# Replacements in a minibinder against a Microbacteriaceae cupin protein

The binder covered a surface where strands bearing methionine and valine side chains met loops with a mix of charged and nonpolar residues. This surface belonged to the target, an (S)-ureidoglycine aminohydrolase cupin domain-containing protein from Microbacteriaceae. All structures and outcomes here were predicted computationally, and none was tested by experiment.

Target sequence: MSEQFITAGSVDAAKREPFEVGEVQWVRRPGEGERDELSAGYWFITPEQTPGPMVVVAHADETIYIIEGRVRIEPEGSAAFEVSAGGSASMNKGVSATWTVLEPTVEFFVYS

Starting minibinder, 72 residues: QREETLDELLRIGSEEIEEDPGVYISPDFESLKRRAEKAARESGSEEDQARVTAFLQTAWRTYQERALAARQ

Predicted complex (target, then binder):
């Protein structure tokens, strides 16, 4: 009988670890469950860590919720929009967008 | 030795990024990244996980600095 997989966490900057850009606190690491692409956590990023726009391509469907801060997202071929505290966005795998981190930001994300 | 080791995956990935940084956003590179992350997790070594993180930080920086600069 397979074991129940449950993980939980609350945002806690002391639990940050290095990431490709900025820092991450994992709630569910890639590969912890049965689905390799499913992961979730908190992303911590400041304008100083990425002073210019950066291109991000979604490697899986991605859903975000901004806990604090503000980012600008400009999907390729579409108008830019901002997401700030209390805001959410979701995008398909493969979407290419230019991100600008406008304020120190903490983001909850899920890849699925 | 016929299996892809973490060392081999990181070597291949670094060579691909140096040759064409635009590969960073390709499906093939994403597959390589996932395989490297899995190999490091299965080894149980924090050192191996740090090696993967450092590699990915370098690949991301190289892509942003070299491939995007060429577009401007």

Helix 4 of the binder lay across the target's P18 to V21 loop and the strand residues M54 and V55. Helices 2 and 3 reached the target's E20, P30, V57 and H59. Each step made one replacement in the running best, which at first was this starting design.

## Step 1: K33->Q

Glutamine replaced the binder's K33, a helix 3 lysine that formed a salt bridge with target E20. The variant ranked far lower and was dropped. It could not be placed reliably on the target. Glutamine can form hydrogen bonds but is neutral, so the lost charge was the likely cause.

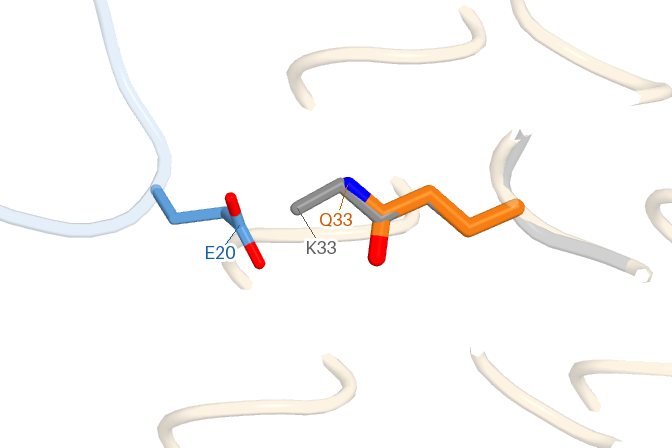
K33->Q near target E20, overlaid on the earlier pose, with the old side chain gray, the new one orange and the target residue blue. Only one of the repeated predictions is pictured each time, with dashes for its possible hydrogen bonds; the text goes by what most predictions agree on, which may be fewer bonds.

## Step 2: K33->L

The same binder lysine, paired with target E20, was changed to leucine. Computed binding went down sharply, and K33 stayed. No dependable binding arrangement emerged, plausibly because a hydrocarbon side chain offered nothing to a carboxylate.

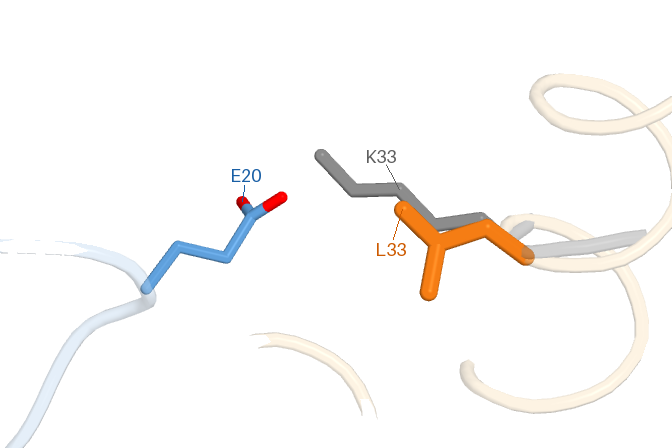
K33->L beside target E20, laid onto the earlier pose.

## Step 3: L56->D

On binder helix 4, L56 rested against target E20 and was replaced by aspartate. The predicted effect was strongly negative, leaving the running best unchanged. The variant's position was uncertain, but an acid here would probably have repelled E20 as well as giving up leucine's packing.

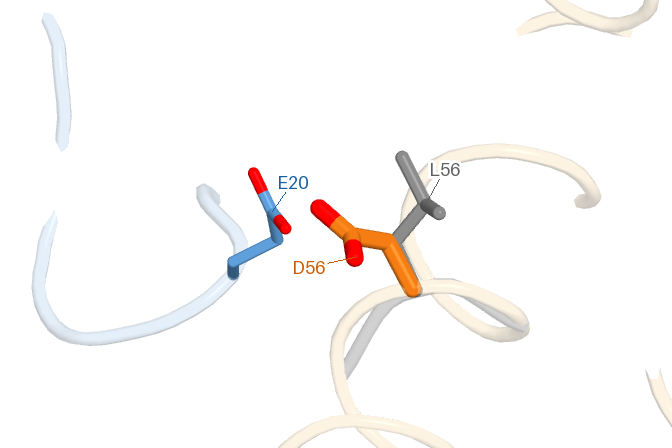
L56->D and target E20, superimposed on the earlier pose.

## Step 4: E30->L

Leucine took the place of the binder's E30, which lay against target H59 from helix 3. This replacement was expected to reduce affinity greatly and was not kept. The prediction gave no trustworthy complex. Glutamate may have suited the polar histidine ring better, although only packing had been seen between them.

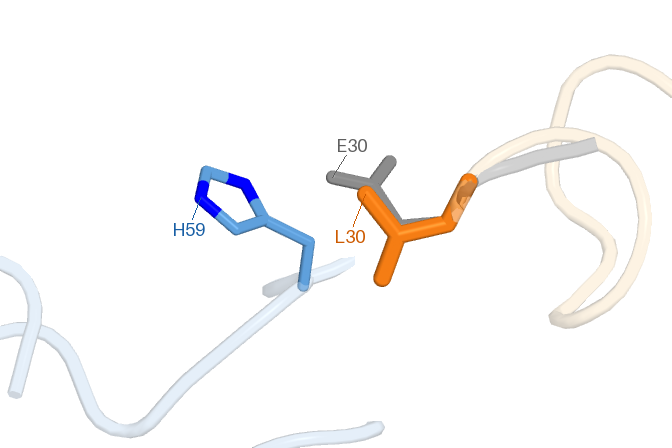
E30->L near target H59, shown in the earlier pose.

## Step 5: W60->K

The binder's W60, on helix 4, covered target V21 and M54 and was exchanged for lysine. The design ranked far below the running best and was set aside. Its placement was unresolved. A flexible, charged chain was presumably a poor substitute for a broad ring over two nonpolar residues.

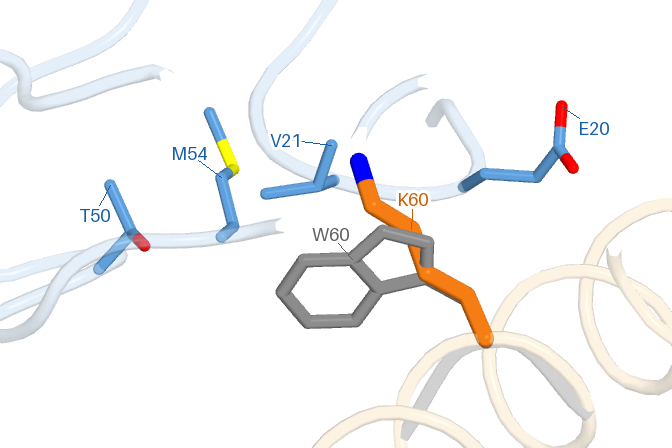
W60->K on the earlier pose, with target E20, V21, T50 and M54.

## Step 6: K33->A

Binder K33, the salt-bridge partner of target E20, was trimmed to alanine. Computed binding went down, so lysine was retained. Again the binder had no reliable position, consistent with a need for the charge. The contacts did not explain why alanine cost less than glutamine or leucine.

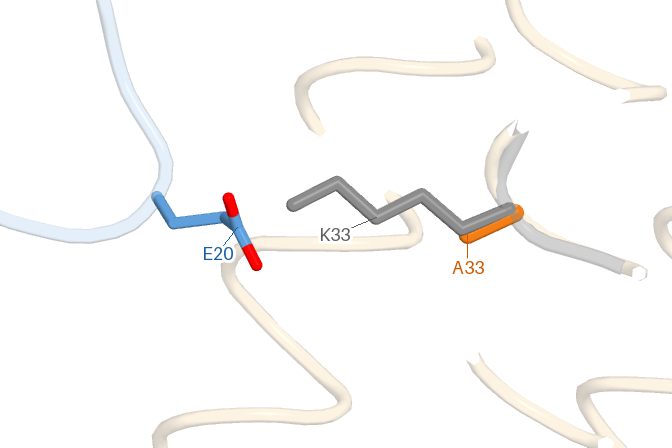
K33->A beside target E20, overlaid on the earlier pose.

## Step 7: W60->H

Histidine was substituted for binder W60, which spanned target V21 and M54. The predicted effect was large and negative, and tryptophan remained. With no credible complex to inspect, one inference was that the smaller, more polar ring could not cover the same patch despite being aromatic.

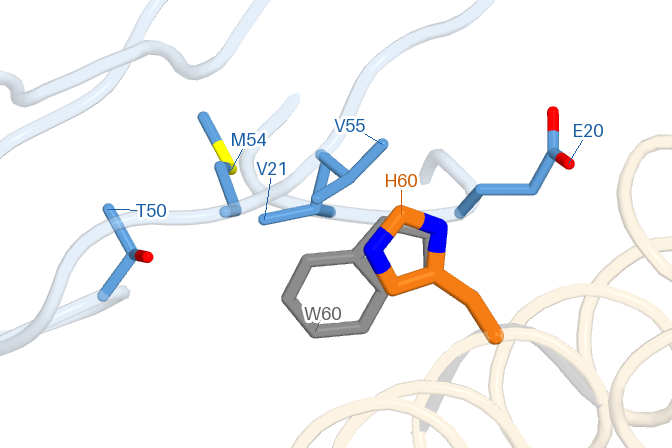
W60->H laid onto the earlier pose, among target E20, V21, T50, M54 and V55.

## Step 8: R34->V

R34 on binder helix 3, which only grazed the target's E37, became valine. Computed binding went up sharply, and this variant became the running best.

V34 settled against target P30. Elsewhere, binder W60 added contact with target E20, and binder R41 came to lie along target R29 despite their shared positive charge. A compact nonpolar side chain probably suited the proline ring and let the helix seat more closely.

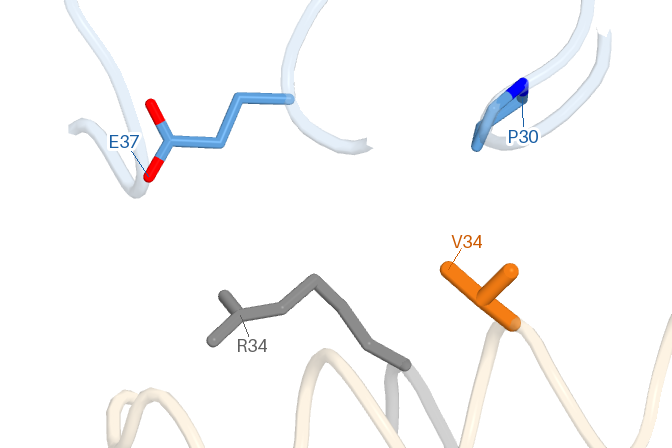
R34->V with target P30 and E37.

## Step 9: R41->E

In the design carrying V34, glutamate replaced binder R41, the helix 3 arginine lying against target R29. The variant ranked lower and was discarded. Although the charges were now opposite, E41 hardly reached R29, and binder V34 lost contact with target P30. Arginine's long side chain may have given more in packing than it cost in repulsion.

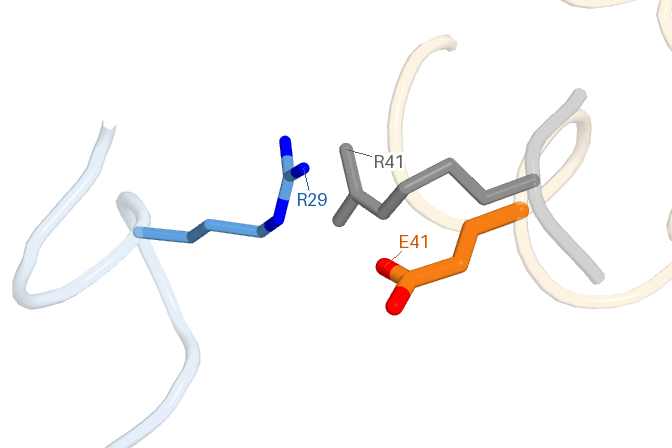
R41->E next to target R29.

## Step 10: L56->Y

Binder L56, in contact with target E20, was changed to tyrosine. This was expected to reduce affinity by a wide margin, so leucine stayed. Y56 still lay against E20, and the contacts alone did not account for the drop. The larger, rigid ring may have fitted poorly beside the loop.

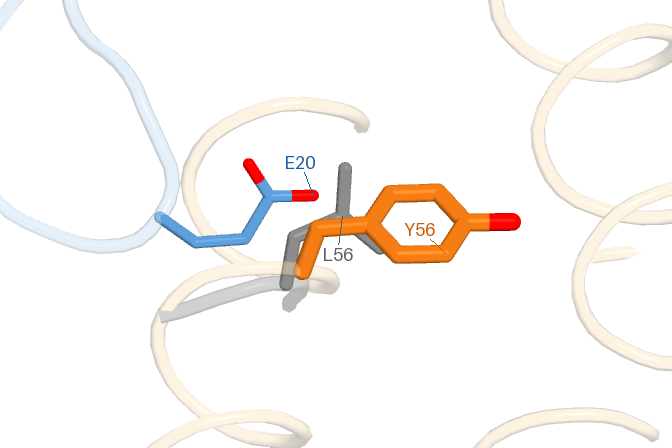
L56->Y next to target E20.

## Step 11: W60->N

Asparagine replaced binder W60, which by now touched target E20, V21, P51 and M54. Computed binding fell steeply, and the running best stood.

N60 made only glancing contact with target V21. Binder V34 left target P30, while binder R41 moved its charge away from target R29 and hydrogen-bonded to the P30 backbone. As with lysine and histidine, losing the large ring was the likely cause, and here the disturbance appeared to reach helix 3.

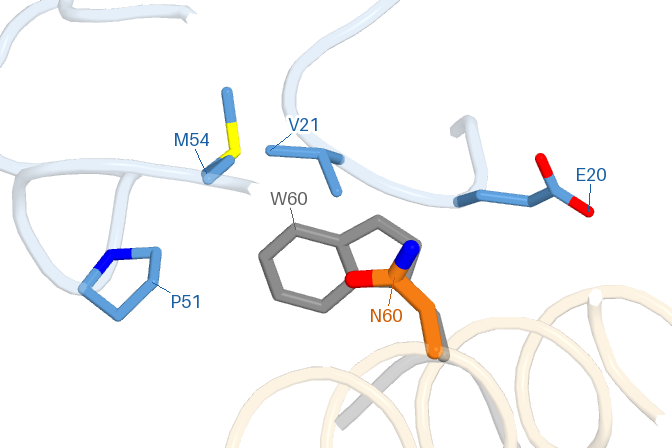
W60->N among target E20, V21, P51 and M54.

## Step 12: S26->V

S26, in a binder loop with no consistent target contact, was changed to valine. The predicted effect was about neutral, and serine was kept. Valine did not engage the target either, which probably explained the indifference.

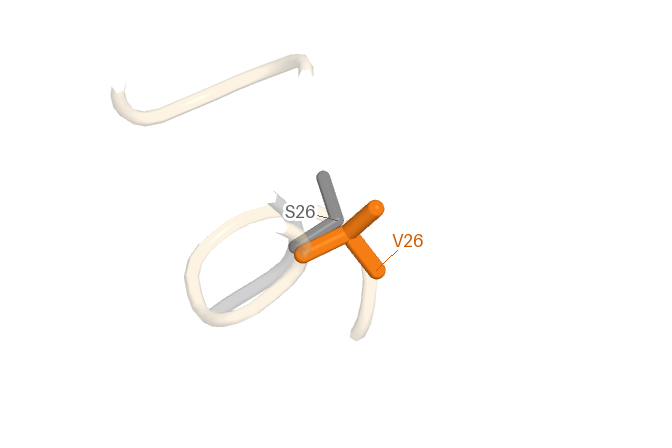
S26->V, with no target residue near enough to be drawn.

## Step 13: R41->Q

The binder's R41, alongside target R29, became glutamine. The predicted effect was negative, so arginine remained. Q41 only brushed R29, and the contact between binder V34 and target P30 disappeared. A neutral and an acidic replacement had thus behaved alike, suggesting that arginine's reach mattered more than relieving the like charges.

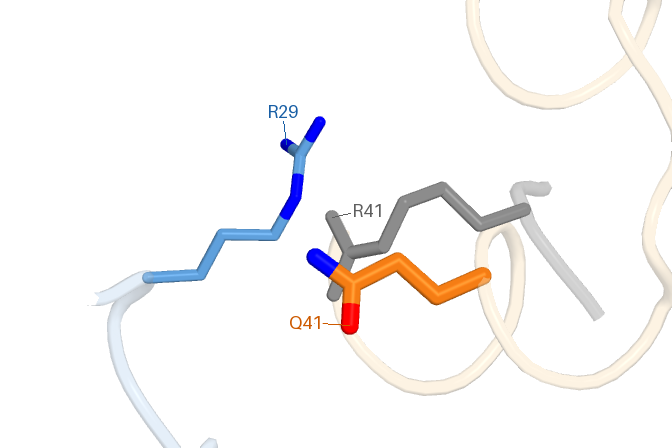
R41->Q beside target R29.

## Step 14: E37->R

Arginine replaced the binder's own E37, a helix 3 residue without lasting contact with the target. The replacement was expected to enhance affinity, and it joined V34 in the running best.

R37 lay against target F19 and formed a salt bridge with target E20, while binder W60 gave up its contact with target P51. The gain likely came from giving E20 a second positive partner, one long enough to meet the neighboring phenylalanine too.

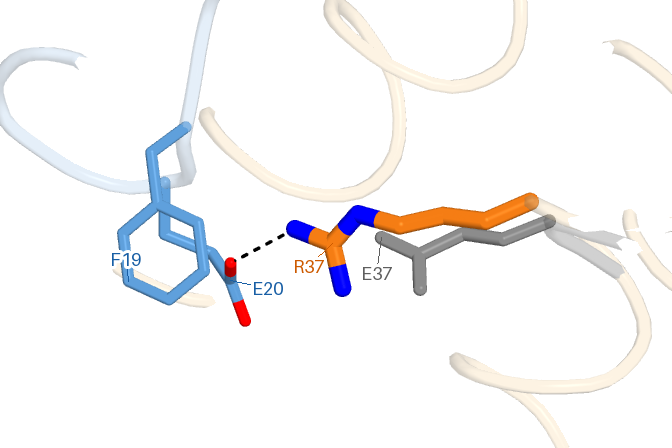
E37->R with target F19 and E20.

## Step 15: Y63->L

In the design carrying V34 and R37, leucine replaced Y63, a binder helix 4 residue that lightly touched target V55 and V57. The variant ranked lower and was not carried forward. L63 made no sustained target contact, and binder L68 came away from V55. Tyrosine may have helped hold this end of the helix over the strand.

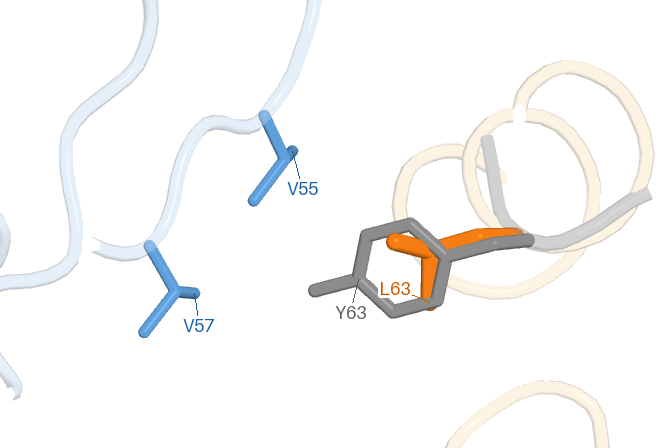
Y63->L near target V55 and V57.

## Step 16: K33->L

Binder K33, now sharing target E20 with binder R37, was changed to leucine. Computed binding went down markedly, and lysine was retained. L33 found no stable partner on the target, binder R37 lost its contact with target F19, and binder W60 regained target P51. R37 apparently complemented the lysine's salt bridge but could not stand in for it.

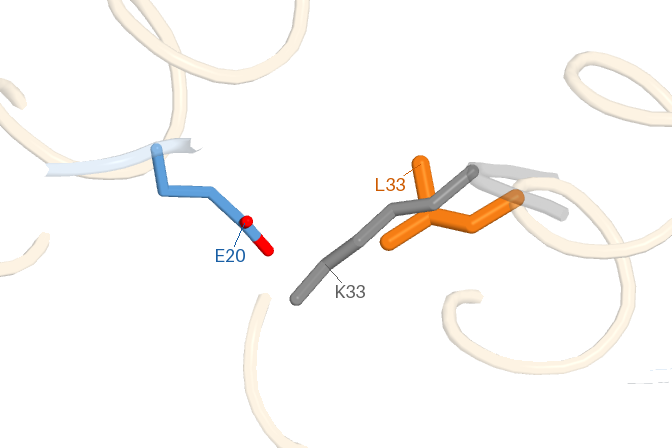
K33->L next to target E20.

## The design with R34->V and E37->R

The best design overall carried R34->V and E37->R, both on helix 3. It ranked far higher than the starting design, and its interface was predicted with confidence.

Final sequence: QREETLDELLRIGSEEIEEDPGVYISPDFESLKVRARKAARESGSEEDQARVTAFLQTAWRTYQERALAARQ

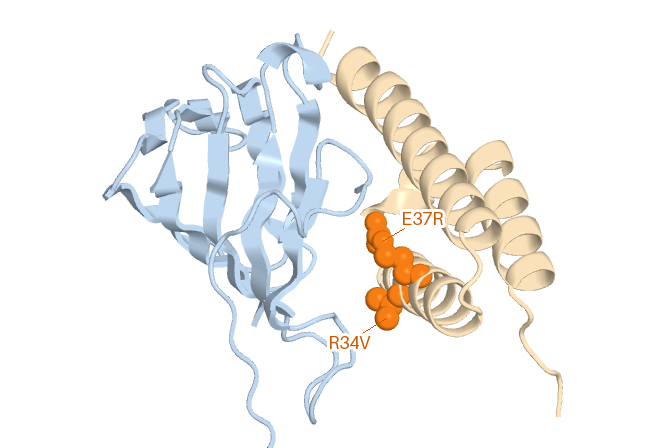
The whole final complex, with the target pale blue, the binder pale orange and the side chains from R34->V and E37->R as orange spheres.

## What the predictions favored on this target

The predicted interface centered on target E20. The predictions favored positive side chains at binder positions 33 and 37 to pair with it, and leucine at 56 to lie against it. Binder Y24 hydrogen-bonded to E20 and binder Q57 to the backbone of target F19, though neither was varied.

The target's nonpolar patches were best served by tryptophan at binder position 60, over V21 and M54, and by a small hydrophobic residue, valine, at 34 against P30. Binder Q64, A67, L68 and R71 gathered around target V55, and binder I25 met target V57, all untested by replacement. Around this core, the predictions preferred the binder's glutamate at 30, long arginine at 41 and tyrosine at 63 to the alternatives tried.

The changes to avoid, by these predictions, were a neutral residue at 33, an acid or a bulky ring at 56, a smaller polar or charged residue at 60, a shorter side chain at 41, and leucine at 30 or 63. Neither a nearby like charge, as at 41, nor a faint contact, as at 63, was enough to mark a binder residue as dispensable.